Mutating a minibinder against a putative pre-16S rRNA nuclease

The target is a putative pre-16S rRNA nuclease from Synergistales.

Target sequence: MTEGRVLALDLGTVRVGVALSDPTRRFAQPLDVLPAQENWIQRVRELVVTHQVTLVLVGLPTRTDGTAGPEVERVRGWTEELRQGIPQVPIQFYDERFTTRIAQQALLAGDVSRKGRKQRVDKVAAAVLLQGFLDGGCTGGRSS

Starting binder sequence: QSQRERDREEKRRFKERYLQRLIKFALEAEDEEELDEKLREFVRQAHEQYARLEEEIRRRRAQ

This is the structural model for those sequences.
Amino acid sequence: MTEGRVLALDLGTVRVGVALSDPTRRFAQPLDVLPAQENWIQRVRELVVTHQVTLVLVGLPTRTDGTAGPEVERVRGWTEELRQGIPQVPIQFYDERFTTRIAQQALLAGDVSRKGRKQRVDKVAAAVLLQGFLDGGCTGGRSS
Amino acid sequence: QSQRERDREEKRRFKERYLQRLIKFALEAEDEEELDEKLREFVRQAHEQYARLEEEIRRRRAQ
């Protein structure tokens, strides 16, 4: 039930931040940053096989007021393309509004970083997002 | 009962410190190679330390 690694993706127009959990789904670690303009779906497919990933998590950048702007629709569209490339692995969204306060502060701080730090922030941001999912019991962060 | 709640809190604080340190490394590293080097060792040590914490909690409950 809780076995198997989770691969988390922070999808962007320039970069895809990647994080990976351990097999027991207790710790998230930053793994990589993929160029969005290359065949990042093929790279994800390779990571799924290499690490025996059993769940892919995709962050949804819902705004803090609950509205979904065009960035959410882009993420949904990219995720549909990804689903076609990895049909054997379920994909689950995680609403970024439901991250911990510490994770939210990190994401905002990363936003103020200039060039040169954004790539490093992207994969750590993916790890922070994934860790929130794991600590919430792998439920997608919904409170209901 | 009360000890079980303290044990859960201890685990939670460990994970909170882990996240804070991940974020600190990302903000302070000068490049990706420095970040990867620091994260590799930090993540390895965090797994070991958490395993020891869980073993300690298990031993307390066996008393």

The structures here are computed rather than measured, so every effect on binding is a prediction too.

Together, R12M, L35F and A46V in the binder probably improve binding greatly. On helix 2, F35 reaches the target's K123 as well as R120, which leucine already touched, and V46 rests against the target's F27, which alanine only grazed. M12, on helix 1, just brushes the target's D135. Burying more nonpolar surface may explain the gain, though no single mutation can claim it. This mutant becomes the incumbent, the design that further mutations build on.

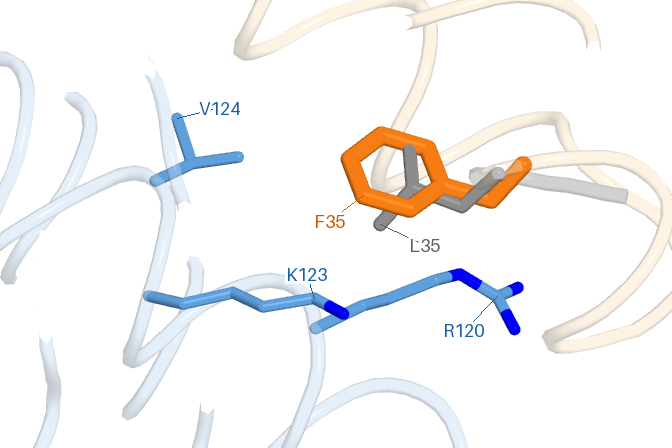
L35F, with the old side chain in gray, the new one in orange and the target's R120, K123 and V124 in blue. Only one of the repeated predictions is pictured each time, with dashes for its possible hydrogen bonds; the description keeps to bonds found in a majority of the models.

For the Q20L, D36E and E54Y mutant, the predicted result is a loss of binding relative to the incumbent. L20 still meets the target's I102, and E36 keeps the salt bridge to its K123. Y54 trades a salt bridge with the target's R26 for a hydrogen bond and packing, so the missing charge pair is a plausible cost. The mutations are dropped.

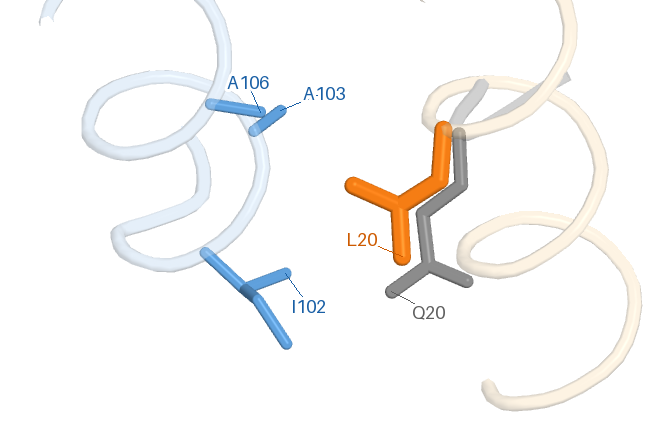
Q20L beside the target's I102, A103 and A106.

M12K and L27I leave the binder likely on par with the incumbent. On helix 1, I27 keeps a backbone hydrogen bond to the target's R117 and adds contact with its G110 and V112, while K12 has no stable partner. The binder's Q20 also leaves the target's I102. With no apparent net benefit, the incumbent stays.

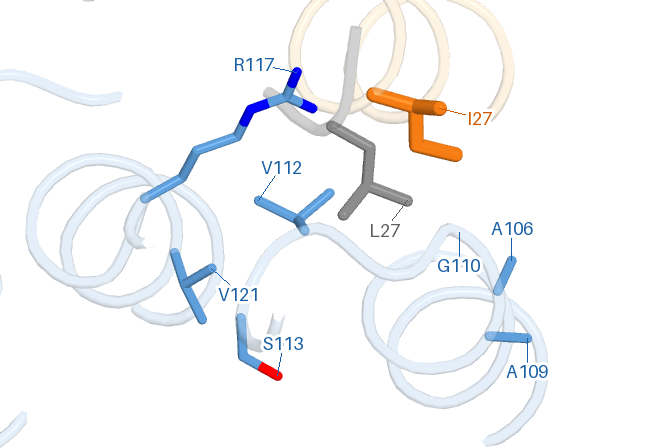
L27I among target residues including G110, V112 and R117.

Much weaker binding is computed for E16Q, Q20R and F35L. Both helix 1 positions let go of the target's I102. Going back to leucine at 35 gives up contact with the target's K123, and the binder's E32 loses its salt bridge to the target's R120. Either patch could account for the drop, and nothing is kept.

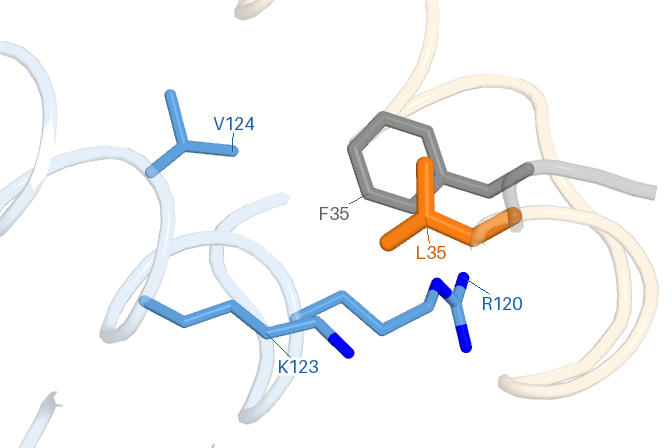
F35L next to the target's R120, K123 and V124.

D36S with Y50K probably impairs binding severely, and the pair is discarded. The mutant cannot be placed reliably on the target, so only the old contacts offer clues. On helix 2, D36 pairs with the target's K123, and Y50 lies against its R26 and F27. Removing an acid and swapping a ring for a positive charge may both suit these basic neighbors poorly.

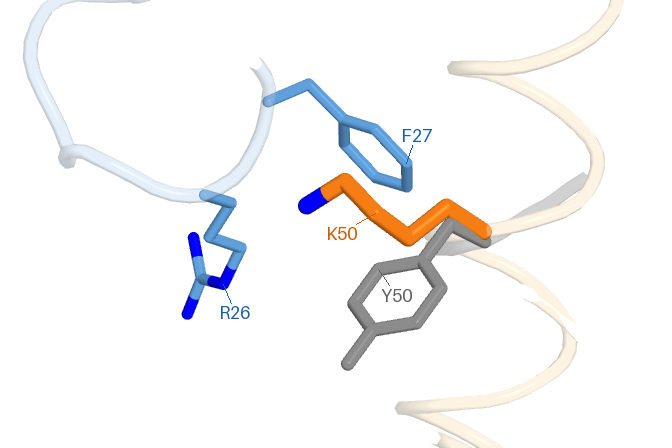
Y50K, overlaid on the incumbent's pose, with the target's R26 and F27.

Turning to L19I and D31S, the predicted result is a gain in binding over the incumbent. On helix 1, I19 meets the target's V128 and Q131 just as leucine did, and S31 in the loop only skims its R120, as aspartate did. The binder's L27 now touches the target's G110. The fit may shift subtly, but the contacts do not clearly explain the gain. Both mutations join the incumbent.

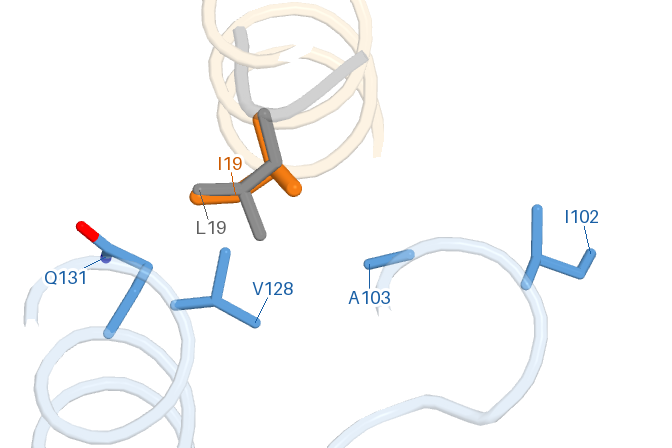
L19I with the target's I102, A103, V128 and Q131.

Y18F, L22A and E54K likely make a far poorer binder, and the incumbent stands. No trustworthy bound arrangement emerges. Phenylalanine lacks the hydroxyl that presumably links Y18 to the backbone of the target's A28, alanine has less bulk for its P30 and V124, and lysine reverses the charge facing its R26. Any of these could matter.

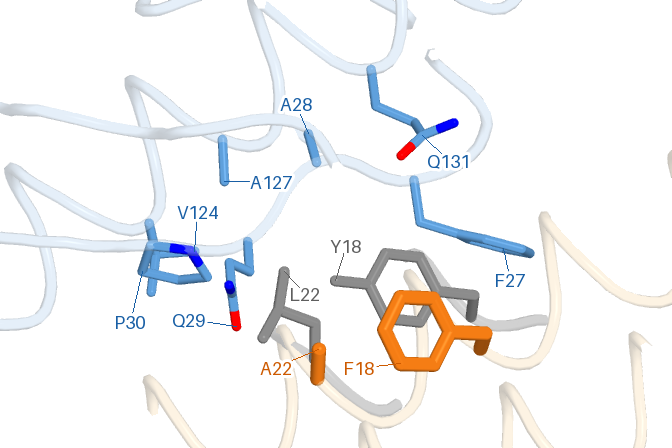
Y18F and L22A, overlaid on the incumbent's pose, near target residues including F27, A28, P30 and V124.

Essentially unaltered binding is computed for Q1P and Q45R. Neither the binder's first residue nor this helix 2 position holds a lasting contact with the target, before or after, which probably explains the tolerance. Neither mutation is adopted.

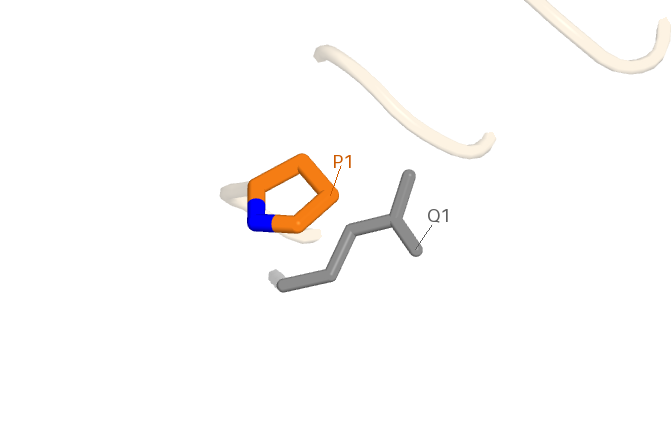
Q1P, with no target residue near enough to draw.

A26K and L39D probably weaken binding sharply and are left behind. The mutant's placement is uncertain. In the incumbent, little A26 on helix 1 sits against the target's R120, and L39 on helix 2 covers its P30. A long, positive lysine may crowd and repel the arginine, while aspartate is a poor match for a nonpolar proline ring.

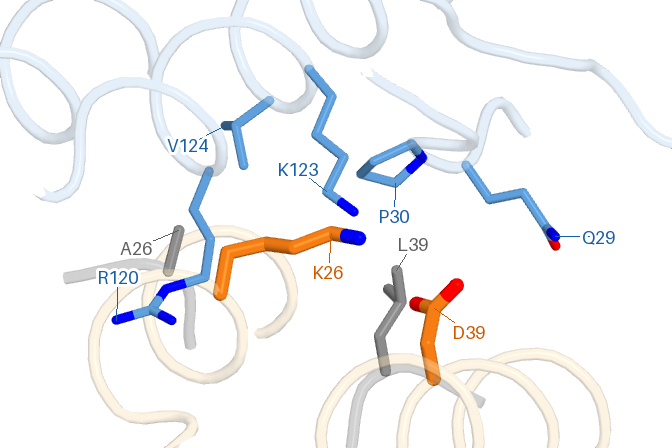
A26K and L39D with the target's Q29, P30, R120, K123 and V124.

With E32Y, D36Y and H47F, predicted binding shows a large loss relative to the incumbent, which stays. There is no dependable model of this complex. The tyrosines remove the helix 2 acids that pair with the target's R120 and K123, and phenylalanine replaces a polar ring beside its D22 and F27. Aromatic bulk seems a poor substitute for this set of polar groups.

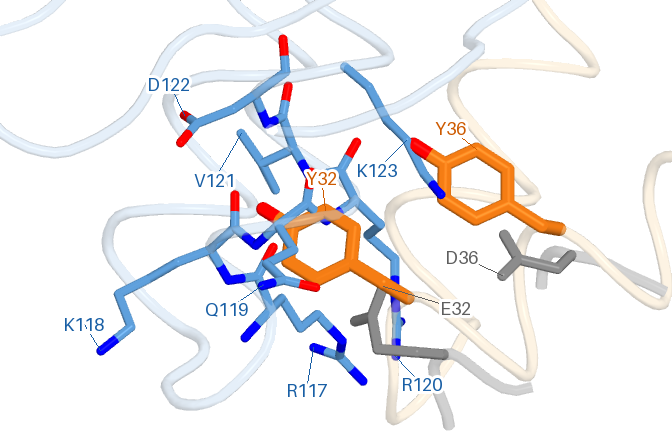
E32Y and D36Y, overlaid on the incumbent's pose, along the target's R117 through K123.

D36E and E48R give a binder that is likely level with the incumbent, and they are not retained. E36 preserves the salt bridge to the target's K123, suggesting that either acid serves, while position 48 on helix 2 stays out of steady contact. This also points to Q20L or E54Y as the likelier cause of the earlier loss involving D36E.

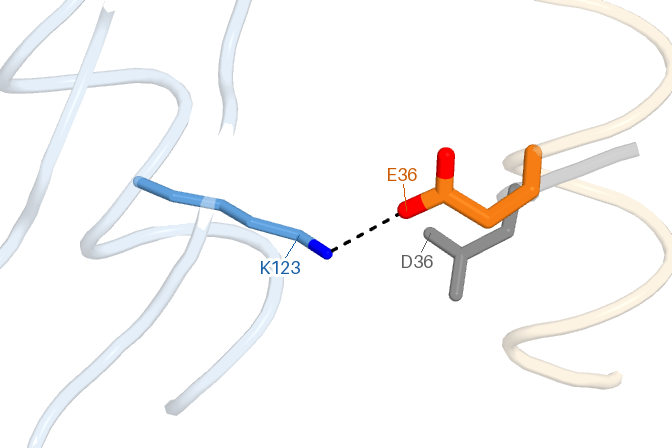
D36E beside the target's K123.

The computed outcome for F14I, V46E and E54R is much weaker binding. Binder positions 14 and 46, one on each helix, both slip from packing against the target's F27 to hardly reaching it. R54 still touches the target's R26, but puts like charges together where there was a salt bridge. Lost packing and repulsion plausibly both contribute, and the mutant is set aside.

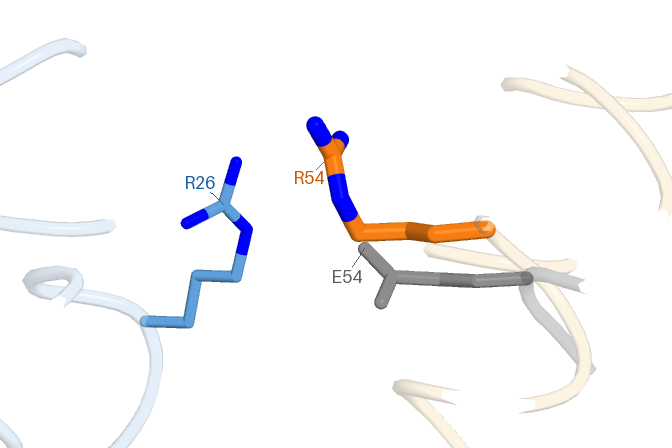
E54R beside the target's R26.

F14I, L22Y and Y50I probably impair binding heavily. Y22 spreads over the target's F27 through P30, V124 and A127, and hydrogen bonds to the backbone of its A28, a bond the binder's Y18 loses. Meanwhile the binder's I14, K15 and I50 have little or no hold on the target's F27. A well-connected new residue apparently cannot make up for those losses, and the incumbent remains.

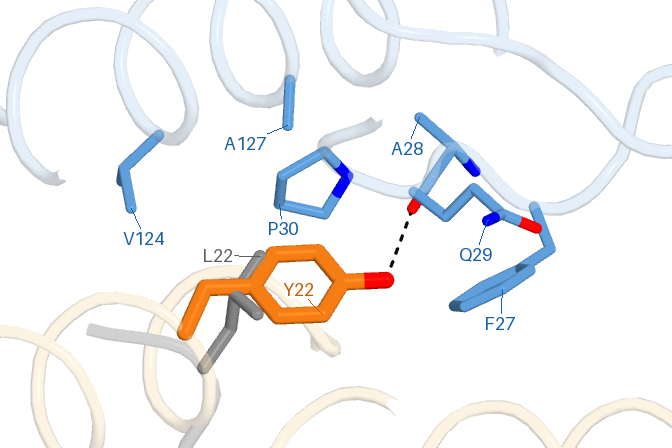
L22Y with the target's F27, A28, Q29, P30, V124 and A127.

For F14Y, I23V and H47N, the predicted result is a steep fall in binding from the incumbent, and none is kept. Y14 still lies against the target's F27, and V23 against its A103 and A106. N47, however, loses the target's D22 and only grazes its F27. That makes H47N the most visible suspect, although the added hydroxyl at 14 could also matter.

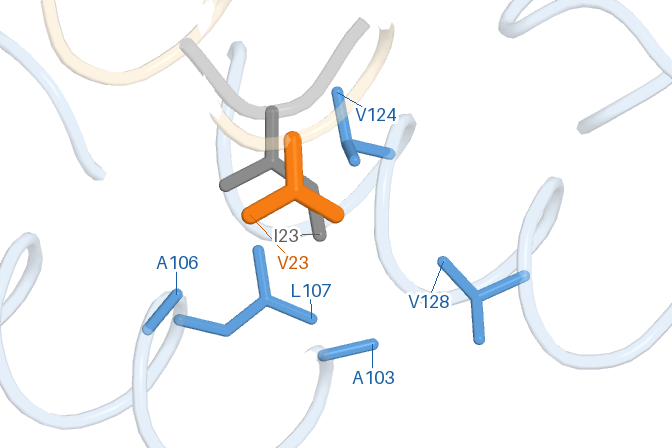
I23V with the target's A103, A106, L107, V124 and V128.

With I23V and R61Q, the binder is likely a match for the incumbent, which is retained. The smaller V23 on helix 1 keeps the target's A106 but loses its A103, and position 61 has no regular partner either way. Since valine seems tolerated, suspicion for the previous loss falls on H47N, F14Y or both.

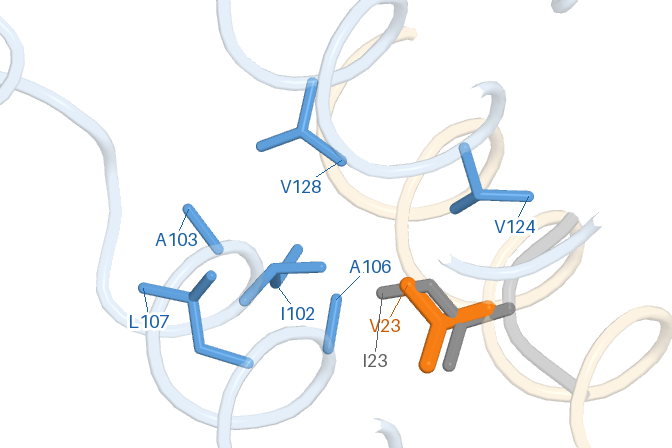
I23V among target residues including I102, A103 and A106.

Weaker binding is computed for E32D with F35L, and both are dropped. The shorter D32 keeps its salt bridge to the target's R120 but no longer packs against it, and L35 loses the target's K123 and V124. The binder's A26 also shifts from the target's R120 to its V121 and V124. Both mutants that restore leucine at 35 fare worse, consistent with a useful role for the ring, though that change is never tested alone.

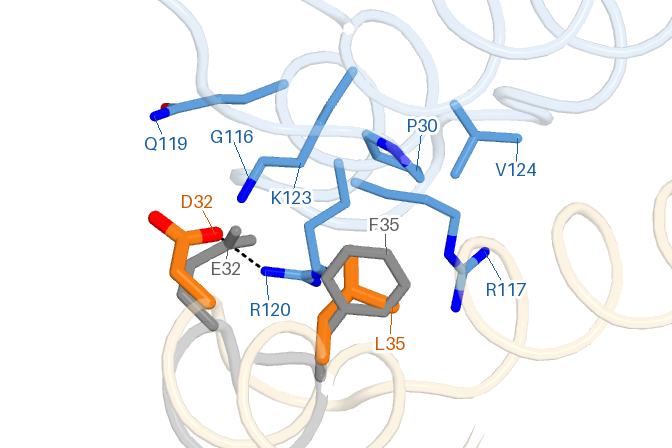
E32D and F35L near target residues including R120, K123 and V124.

The best design overall carries R12M, L19I, D31S, L35F and A46V. It is predicted to bind far better than the starting binder, and its interface is modeled with confidence.

Final binder sequence: QSQRERDREEKMRFKERYIQRLIKFALEAESEEEFDEKLREFVRQVHEQYARLEEEIRRRRAQ

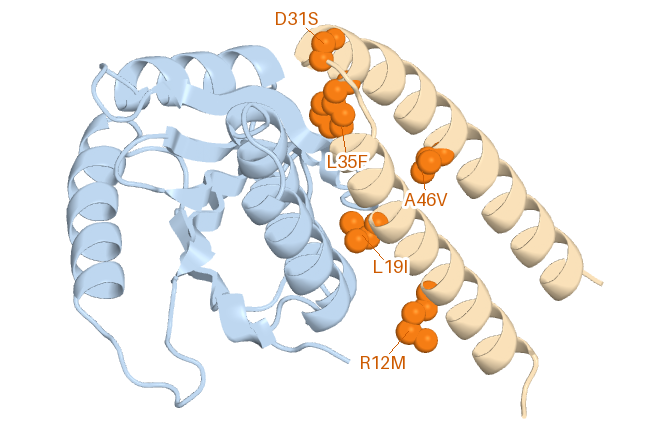
The final complex, with the target in pale blue, the binder in pale orange and side chains that differ from the start as orange spheres.

The predictions favor a binder that surrounds the target's F27 with rings and nonpolar surface, here from F14, Y18, V46, H47 and Y50, with Y18 also hydrogen bonding to the target's backbone. The binder's K15 joins this cluster and pairs with the target's D135. They also favor aliphatic side chains at binder positions 19, 22, 23 and 39, covering the target's P30, A103, A106, V124 and V128.

For the target's basic residues, the predictions favor acids: binder E32 for R120, aspartate or glutamate at 36 for K123, and E54 for R26. Near the target's R120, they prefer phenylalanine at binder position 35 and a small residue at 26. Because the mutations come in groups, these individual preferences are inferences. The changes they argue against are thinning the packing around the target's F27, removing or reversing the binder's paired acids, and putting charges at packing positions such as 26, 39, 46 and 50.